Reading a greasy helix and a charged strand together: a walk through one minibinder design run

The target is a NERD domain-containing protein from Clostridia, and the binder is a 65-residue minibinder built mainly from two helices. Every structure, contact and outcome below is a computed prediction, and nothing here was measured at the bench.

Target sequence: MISILFLILIFIWFYKKRTSYNPYDISLSHSSYYECAFCREEKCTEEVLRILEPVAGHKRILKNVFLQGEKDGRAGADVVMIHESGIYVIHSANLEGVIAGNPQGRYWKQTFREGWLLACRNYLYNPFLENKKILDVMQWEFRDMPWLPYYSFAVFGNRGVLLTSGWMGENCFSLPVHALSSVVADVFRYNRRFLKEQDIERIYERMKNTLHS

Starting binder sequence: MSKKEIEKEAKKLFKEKIKLAAEFMELMKKLKKNPDNYQTYLRLDDTQDRMYEVFLKMEKLAKEA

Predicted complex (target, then binder):
């Protein structure tokens, strides 16, 4: 070993170059937060589609849904399912490490490792707040059906560990992708017959005519 | 501080960093096996904070060298 000081200097230089390692500096994590959470290469969207296909009940499924927002904003969802039990808006992610957060908080924490000596922290925008953007647009678009239930799903792939999973109140669900089919089945069991086949097809066509996918 | 004192402190900090990194890895492994263990998560979060504190001490020591 040449010098322990020299190794420390290399470690400091390498660490500063590769990551923002400050668990109390949320502003730096913020600048990179959105792209990490919504990187399409880090999605489990295809696995979600595969799991939803055999789900019981009449349904139509849309991938990569974008609706024009009320002002200058656009809102998006990775998957939208129009099902007999209601409309599901699904955020898909496949992030490494441990994902934990307050379901009502603005940010969720991702804790992961870079190499064997670095512990890194990133902050994700709360996926339910992100889903709320497109849910607001849909509720306005389909305001002629105020009884229509909507569900907000945050689904996480197998690269990471989801610490807070299950029902999060107000039709919000945070779950690992392998639990998706059982949770949808439970929602259907307790929310039958909100939409008939004709209603589902009509909603699907209306949504397609206003969508940019 | 003398060069010998700086080198001794640097060795101490590096050893502490390695110990904390090993603990961090073990806690990550435990959480992967049991994701519902909130106490293990709190320990992971604390371990990361302690690793950051050691990094700050290393940075301060490097400026003195």
């Amino acid at each position: 070993m040449i010098s322990i000081l020299f190794l420390i200097l290399i470690f400091i230089w390498f660490y500063k170059k590769r990551t923002s390692y400050n668990p109390y500096d949320i502003s730096l994590s913020h600048s990179s937060y959105y792209e990490c959470a919504f990187c399409r290469e880090e999605k489990c969207t295809e696995e979600v589609l595969r799991i939803l296909e055999p789900v019981a009940g009449h349904k139509r499924i849309l991938k990569n849904v974008f609706l024009q927002g009320e002002k200058d904003g656009r809102a998006g969802a990775d998957v939208v399912m129009i099902h007999e039990s209601g409309i599901y808006v699904i955020h898909s992610a496949n992030l490494e490490g441990v994902i934990a957060g307050n379901p009502q908080g603005r940010y969720w924490k991702q804790t992961f490792r870079e190499g064997w000596l670095l512990a890194c922290r990133n902050y994700l925008y709360n996926p339910f707040l992100e889903n709320k953007k497109i849910l607001d647009v849909m509720q306005w678009e389909f305001r002629d059906m105020p009884w229509l239930p909507y569900y907000s799903f945050a689904v996480f792939g197998n690269r990471g560990v989801l610490l807070t999973s299950g029902w999060m109140g107000e039709n919000c669900f945070s779950l690992p992708v392998h639990a998706l089919s059982s949770v949808v089945a439970d929602v259907f069991r307790y929310n039958r017959r909100f939409l008939k086949e004709q209603d589902i097809e009509r909603i699907y066509e209306r949504m397609k005519n206003t969508l940019h996918s | 501080m003398s060069k010998k004192e700086i080198e001794k402190e640097a060795k101490k900090l590096f050893k502490e960093k390695i110990k904390l990194a090993a603990e961090f890895m073990e806690l990550m492994k435990k959480l992967k096996k049991n994701p519902d263990n909130y106490q293990t998560y709190l320990r992971l979060d604390d371990t990361q904070d302690r690793m950051y504190e050691v990094f700050l001490k290393m940075e301060k020591l490097a400026k003195e060298a």

The site poses two chemical problems side by side. One part is a target helix lined with greasy side chains, among them I4, L5, I8, F11 and I12, with Y15 and K16 further along. The other is a patch of strand and loop where V98, T111, W116 and L163 lie near the positive charges of K109, R113 and R121. A binder must cover the oily surface while offering suitable partners to the charged one. In the starting model, binder helix 1 touches both regions, and so does helix 2, which brings the acids D45, D49 and E59. Each round below tested changes on the best design so far, called the template.

Round 1 made two changes in binder helix 1, F14L and F24E. Carrying them, the binder is probably weaker than the template, which stayed as it was. F14 had rested on target I4 and L117, and F24 on target T111, R113 and A119. The model gave no trustworthy placement for either new side chain, so their contacts are unknown. One plausible reason is that glutamate lacks the aromatic surface F24 offered, but the two changes can't be separated.

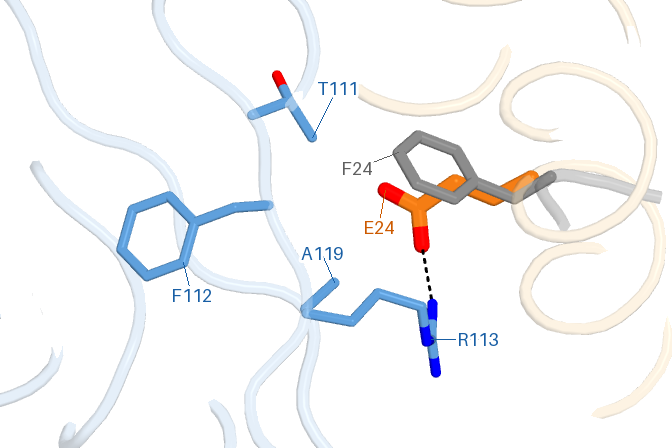
Close-up of F24E, with the old side chain gray, the new one orange, and target residues T111, F112, R113 and A119 blue. Only one of the repeated predictions is pictured each time, with dashes for its possible hydrogen bonds; the description keeps to bonds found in a majority of the models.

Round 2 moved to binder helix 2, with L44E and D45S. My read on the pair: probably a loss in affinity, so the template was kept. L44 had lain against target T111, while D45 formed salt bridges with target K109 and R121. The new side chains could not be placed reliably. Serine carries no charge, so losing those salt bridges may have contributed.

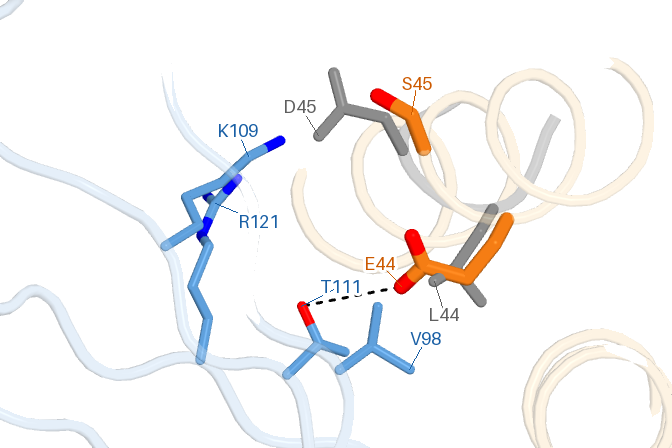
Close-up of D45S and L44E, with target residues V98, K109, T111 and R121.

Round 3 paired L31F, near the end of binder helix 1, with E59D, late in helix 2. The pair was logged as likely a looser binder than the template, and neither change was kept. L31 had touched target V98, and E59 had made a salt bridge with target K16. Again the modelled pose was too uncertain to show what replaced them. Aspartate keeps the charge but is shorter, and phenylalanine is bulkier than leucine, so a poor fit at either place is possible.

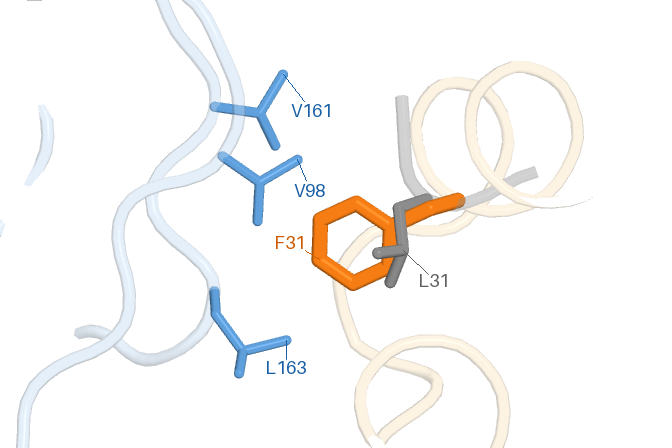
Close-up of L31F, with target residues V98, V161 and L163.

Round 4 changed two neighbors in binder helix 2, Q48K and D49F. The variant is thought to leave this binder less able to bind the target, and the template stood. Q48 had hydrogen-bonded to target R121 and to the backbone of A119 and C120, and D49 had hydrogen-bonded to target Y24 and formed a salt bridge with R121. The new contacts could not be modelled with confidence. Together the changes remove a negative charge and add a positive one close to R121, which probably didn't help.

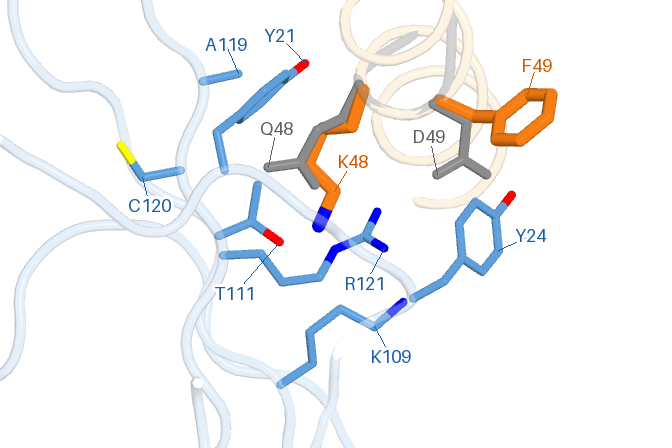
Close-up of Q48K and D49F, laid onto the earlier design's pose, with target residues Y21, Y24, K109, T111, A119, C120 and R121.

Round 5 combined M25N in binder helix 1 with L44M in helix 2. Judged against the template, the pair is predicted to confer much improved binding, and both changes were carried forward. M25 had only lain against target R113; N25 hydrogen-bonded to R113 and to the backbone of W116. M44 kept L44's contact with T111 and added V98. Nearby, binder I18, A21 and A22 now met W116, though F24 lost its contact with R113. Asparagine's polar side chain can form hydrogen bonds that methionine's can't, a likely part of the gain, but the share owed to each change is unknown.

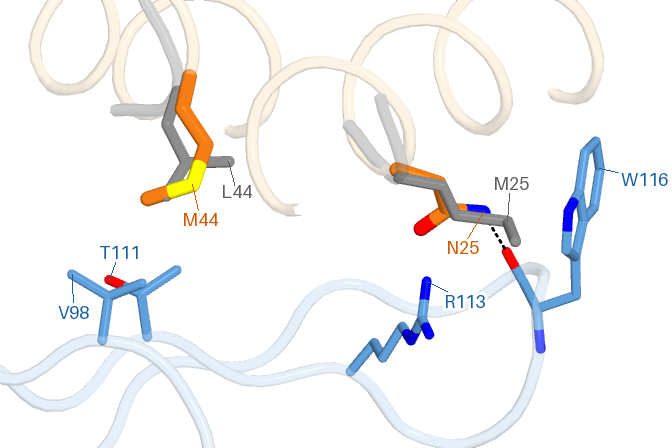
Close-up of M25N and L44M, with target residues V98, T111, R113 and W116.

Round 6 made two changes in binder helix 1, A22W and L31V. Here is the call: predicted binding is up, and both joined the template. W22 touched target W116, as A22 already had. V31 held on to V98 and added L163. Elsewhere, binder M28 reached R113, K32 reached G97 and Y52 reached Y15, while N25 lost its hydrogen bond to R113 and D49 its contact with Y24. Valine is smaller than leucine and may fit this spot more easily, though the pair was tested only together.

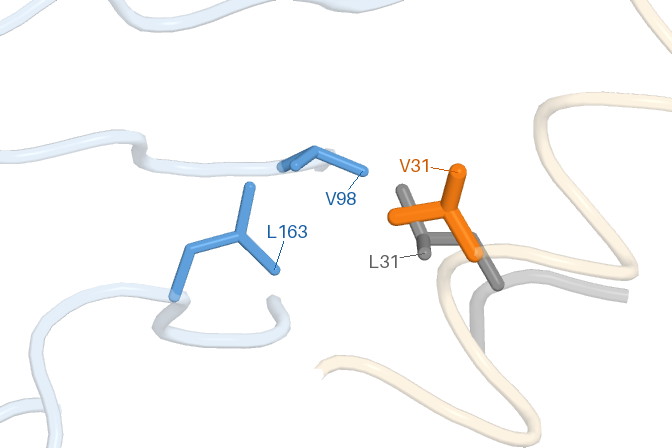
Close-up of L31V, with target residues V98 and L163.

Round 7 made three changes: F14L and M28V in binder helix 1, and Q48M in helix 2. Carrying them, the binder is probably much weaker than the template, which was left alone. Position 14 had no lasting target contact before or after. M28 had covered target V98, T111, F112 and R113, and V28 held none of them. M48 still lay against T111, A119, C120 and R121, but Q48's hydrogen bonds were gone. The shorter reach of valine is a reasonable suspect, with the lost hydrogen bonds another.

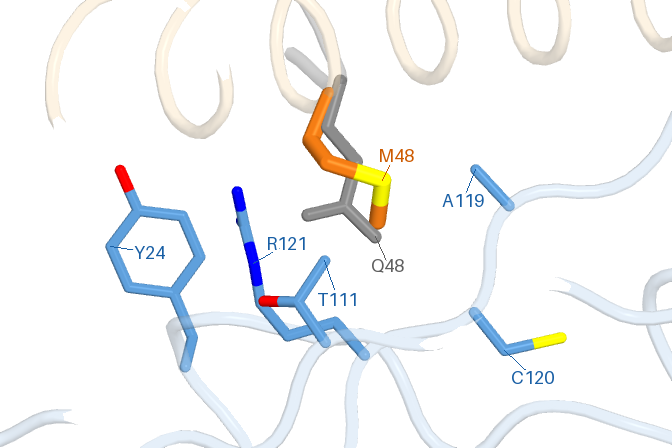
Close-up of Q48M, with target residues Y24, T111, A119, C120 and R121.

Round 8 paired F24L in binder helix 1 with A65V at the tail end of the chain. My read: probably a large loss in affinity, so the template didn't move. F24 had covered target T111, R113 and A119, whereas L24 kept only A119. V65 touched L5 just as A65 had. N25 regained its hydrogen bond to R113 but lost the one to W116's backbone. Leucine has no aromatic ring, and the smaller contact at 24 is the likelier culprit, though not a proven one.

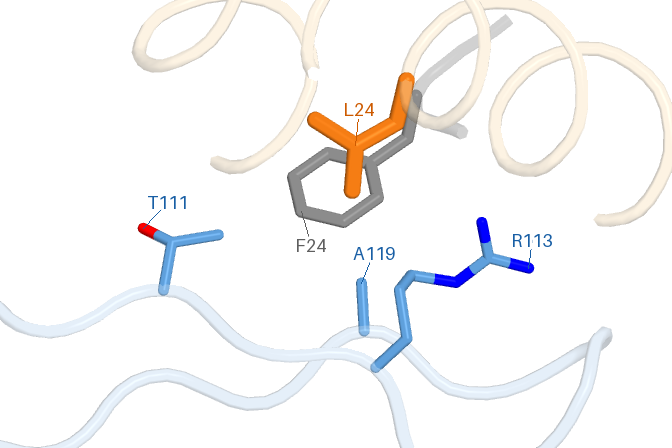
Close-up of F24L, with target residues T111, R113 and A119.

Round 9 brought A10G and K17Y in binder helix 1, plus Q48L in helix 2. The log has it as likely on par with the template, which was retained. G10 made only slight contact with target I4 and I8. Y17 kept K17's contact with F11, added Y15, and hydrogen-bonded to the backbone of L117. L48 still lay against A119 and R121 but gave up Q48's hydrogen bonds. Gains at 17 may have offset losses at 48, but this trio can't show that.

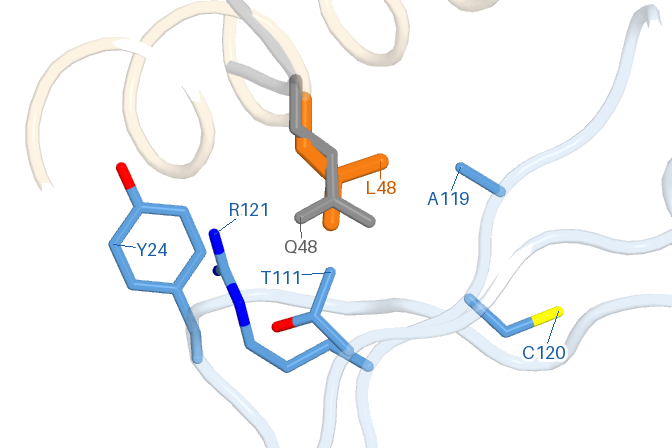
Close-up of Q48L, with target residues Y24, T111, A119, C120 and R121.

Round 10 made three changes in binder helix 1: K12R, K17Y and M28F. The variant is thought to leave this binder better able to bind the target, and all three entered the template. Position 12 had no lasting target contact either way. Y17 met target F11, Y15 and L117 and hydrogen-bonded to L117's backbone. F28 kept M28's contacts with V98, F112 and R113, trading T111 for G97. Aromatic rings suit such a greasy surface, which may explain the gain, but credit can't be divided between 17 and 28.

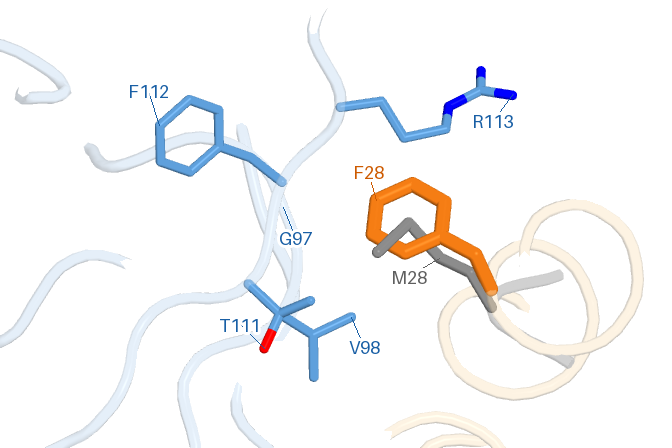
Close-up of M28F, with target residues G97, V98, T111, F112 and R113.

Round 11 tested F28S in binder helix 1 with Y38L at the start of helix 2. Judged against the template, the pair is predicted to confer diminished binding, so F28 and Y38 stayed. S28 lost all of F28's contacts with target G97, V98, F112 and R113. Position 38 only grazed L163 before and after. Serine is small and polar, a poor substitute for a large ring, which makes F28S the more likely cause.

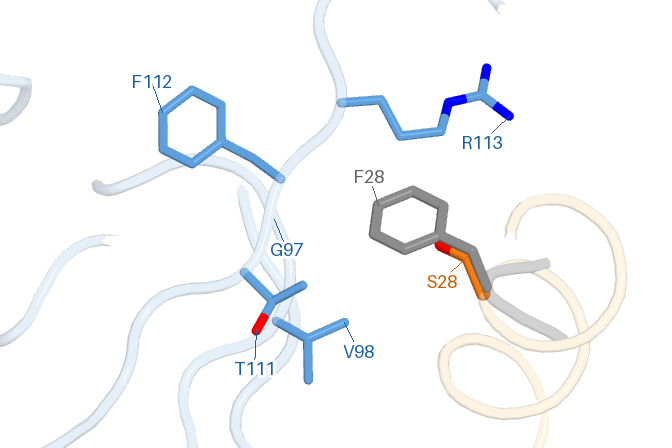
Close-up of F28S, with target residues G97, V98, T111, F112 and R113.

Round 12 tried W22A in binder helix 1 and M58L in helix 2. Here is the call: predicted binding is flat, and the template was unchanged. A22 still touched target W116, and L58 still lay against I8 and F11. Leucine and methionine are both greasy and similar in size, so an even result at 58 is unsurprising.

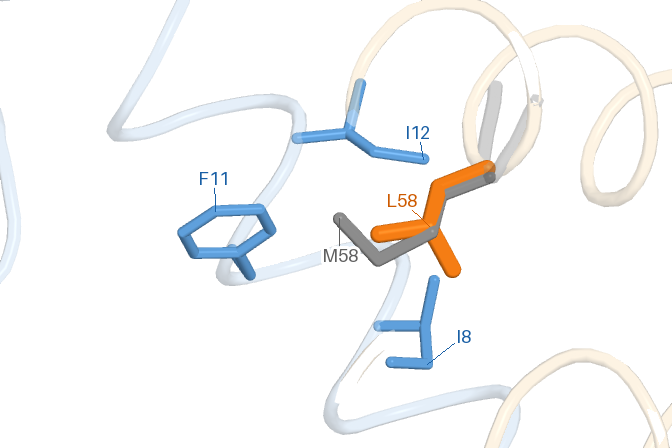
Close-up of M58L, with target residues I8, F11 and I12.

Round 13 changed L56D and A62V, both in binder helix 2. Carrying them, the binder is probably no different from the template, which was kept. Position 56 had no lasting target contact in either form. A62 had only brushed target L9 and I12; V62 settled against I8 and L9. Binder Y52 also gained a hydrogen bond to A119's backbone, while Y17 lost Y15. The contacts don't explain why these gains counted for so little.

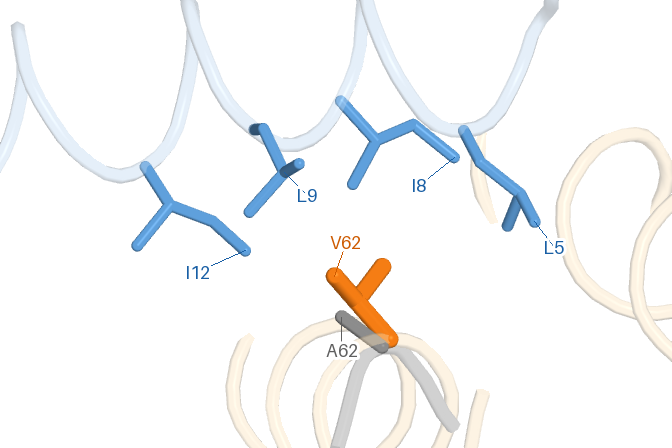
Close-up of A62V, with target residues L5, I8, L9 and I12.

Round 14 combined A10V and F24L, both in binder helix 1. My read: probably a large loss in affinity, and neither was adopted. V10 made firmer contact with target L5 and I8 than A10 had. L24 kept R113 and A119 but lost T111. Farther off, Q48 lost its hydrogen bond to A119's backbone and M58 its contact with F11. The missing aromatic ring at 24 may matter here, though A10V remains a possible contributor.

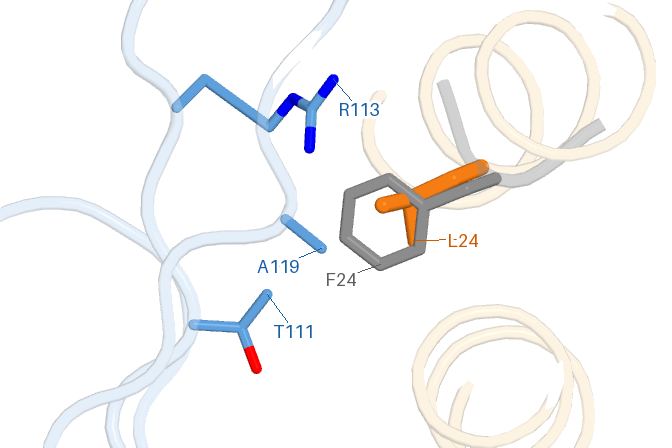
Close-up of F24L, with target residues T111, R113 and A119.

Round 15 put larger rings at V31W, in binder helix 1, and P35F, in the loop between the helices. The log reads: binder likely much looser than the template, which stood. W31 kept target V98 and added V161 and L163, while F35 kept V161 and lost L163. Binder F28 lost V98, and M44 lost T111. The wider contact at 31 doesn't explain the drop; perhaps the added bulk disturbed its neighbors.

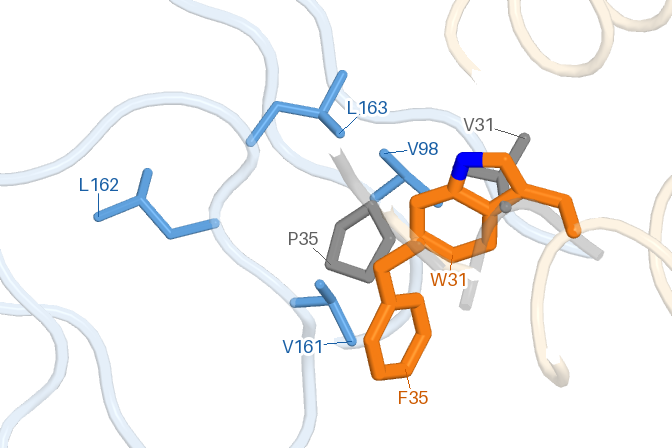
Close-up of V31W and P35F, with target residues V98, V161, L162 and L163.

Round 16 changed M1P and A65L at the two ends of the binder, and E26D in helix 1. The variant is thought to leave this binder just as able to bind the target, and the template stayed. Positions 1 and 26 had no lasting target contact before or after. L65 pressed more firmly on target L5 than A65 had, but binder I6 lost that same residue, which may be why nothing changed overall.

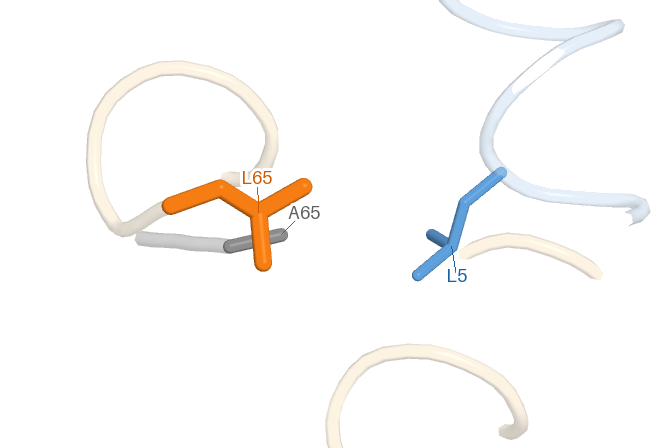
Close-up of A65L, with target residue L5.

Round 17 paired V31T in binder helix 1 with F55V in helix 2. Judged against the template, the pair is predicted to confer no change in binding, and it was not carried forward. T31 kept target V98 and added L163. V55 kept Y15 but lost I12 and K16. Threonine is close to valine in size, which may be why position 31 took the swap calmly.

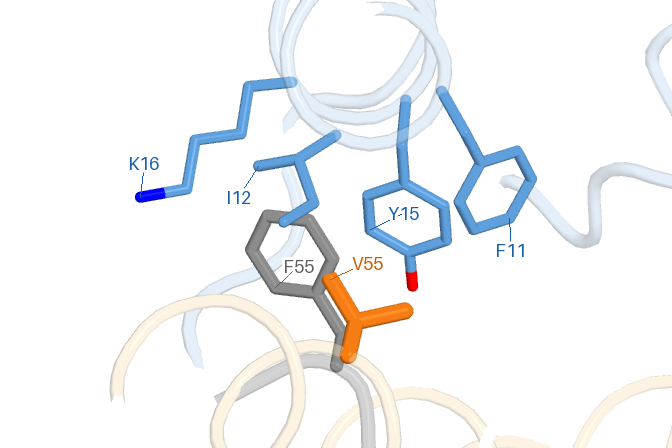
Close-up of F55V, with target residues F11, I12, Y15 and K16.

The overall best is therefore the template from round 10. It differs from the start by K12R, K17Y, A22W, M25N, M28F, L31V and L44M, and is predicted to bind far better.

Final binder sequence: MSKKEIEKEAKRLFKEYIKLAWEFNELFKKVKKNPDNYQTYLRMDDTQDRMYEVFLKMEKLAKEA

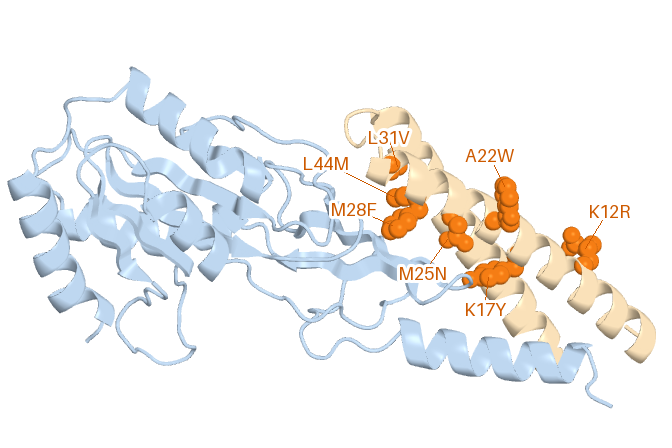
The whole final complex, with the target pale blue, the binder pale orange, and the side chains that differ from the start shown as orange spheres.

What does this target want from a binder? On the strand side, the predictions favor aromatic rings at positions 24 and 28. Every change away from F24 sat in a losing variant, whether to glutamate or leucine, and at 28 valine and serine also appeared only in losing ones. Position 25 favors a small polar side chain that can hydrogen-bond to R113 and the backbone of W116, and position 44 favors a flexible greasy one such as methionine.

The positive patch calls for acids. Keeping D45 and D49 opposite K109 and R121, and E59 opposite K16, is the safer choice, although each was altered only alongside another change. Q48 offers useful hydrogen bonds, but Q48L appeared in a variant that held even, so they may not be essential.

Against the greasy helix, tyrosine at 17 looks useful, and a greasy side chain at 58 is enough, with methionine and leucine seeming interchangeable. Position 55 tolerated a smaller greasy residue. At 31, modest size is favored: valine and threonine were accepted, while phenylalanine and tryptophan appeared only in losing pairs. W22 belongs to the best design, yet its removal with M58L cost nothing predicted, so its value is doubtful.

What to avoid, then, is shrinking the rings at 24 and 28, crowding position 31, and stripping negative charge from the face that meets K109 and R121. More contact alone is no guarantee, as V31W showed.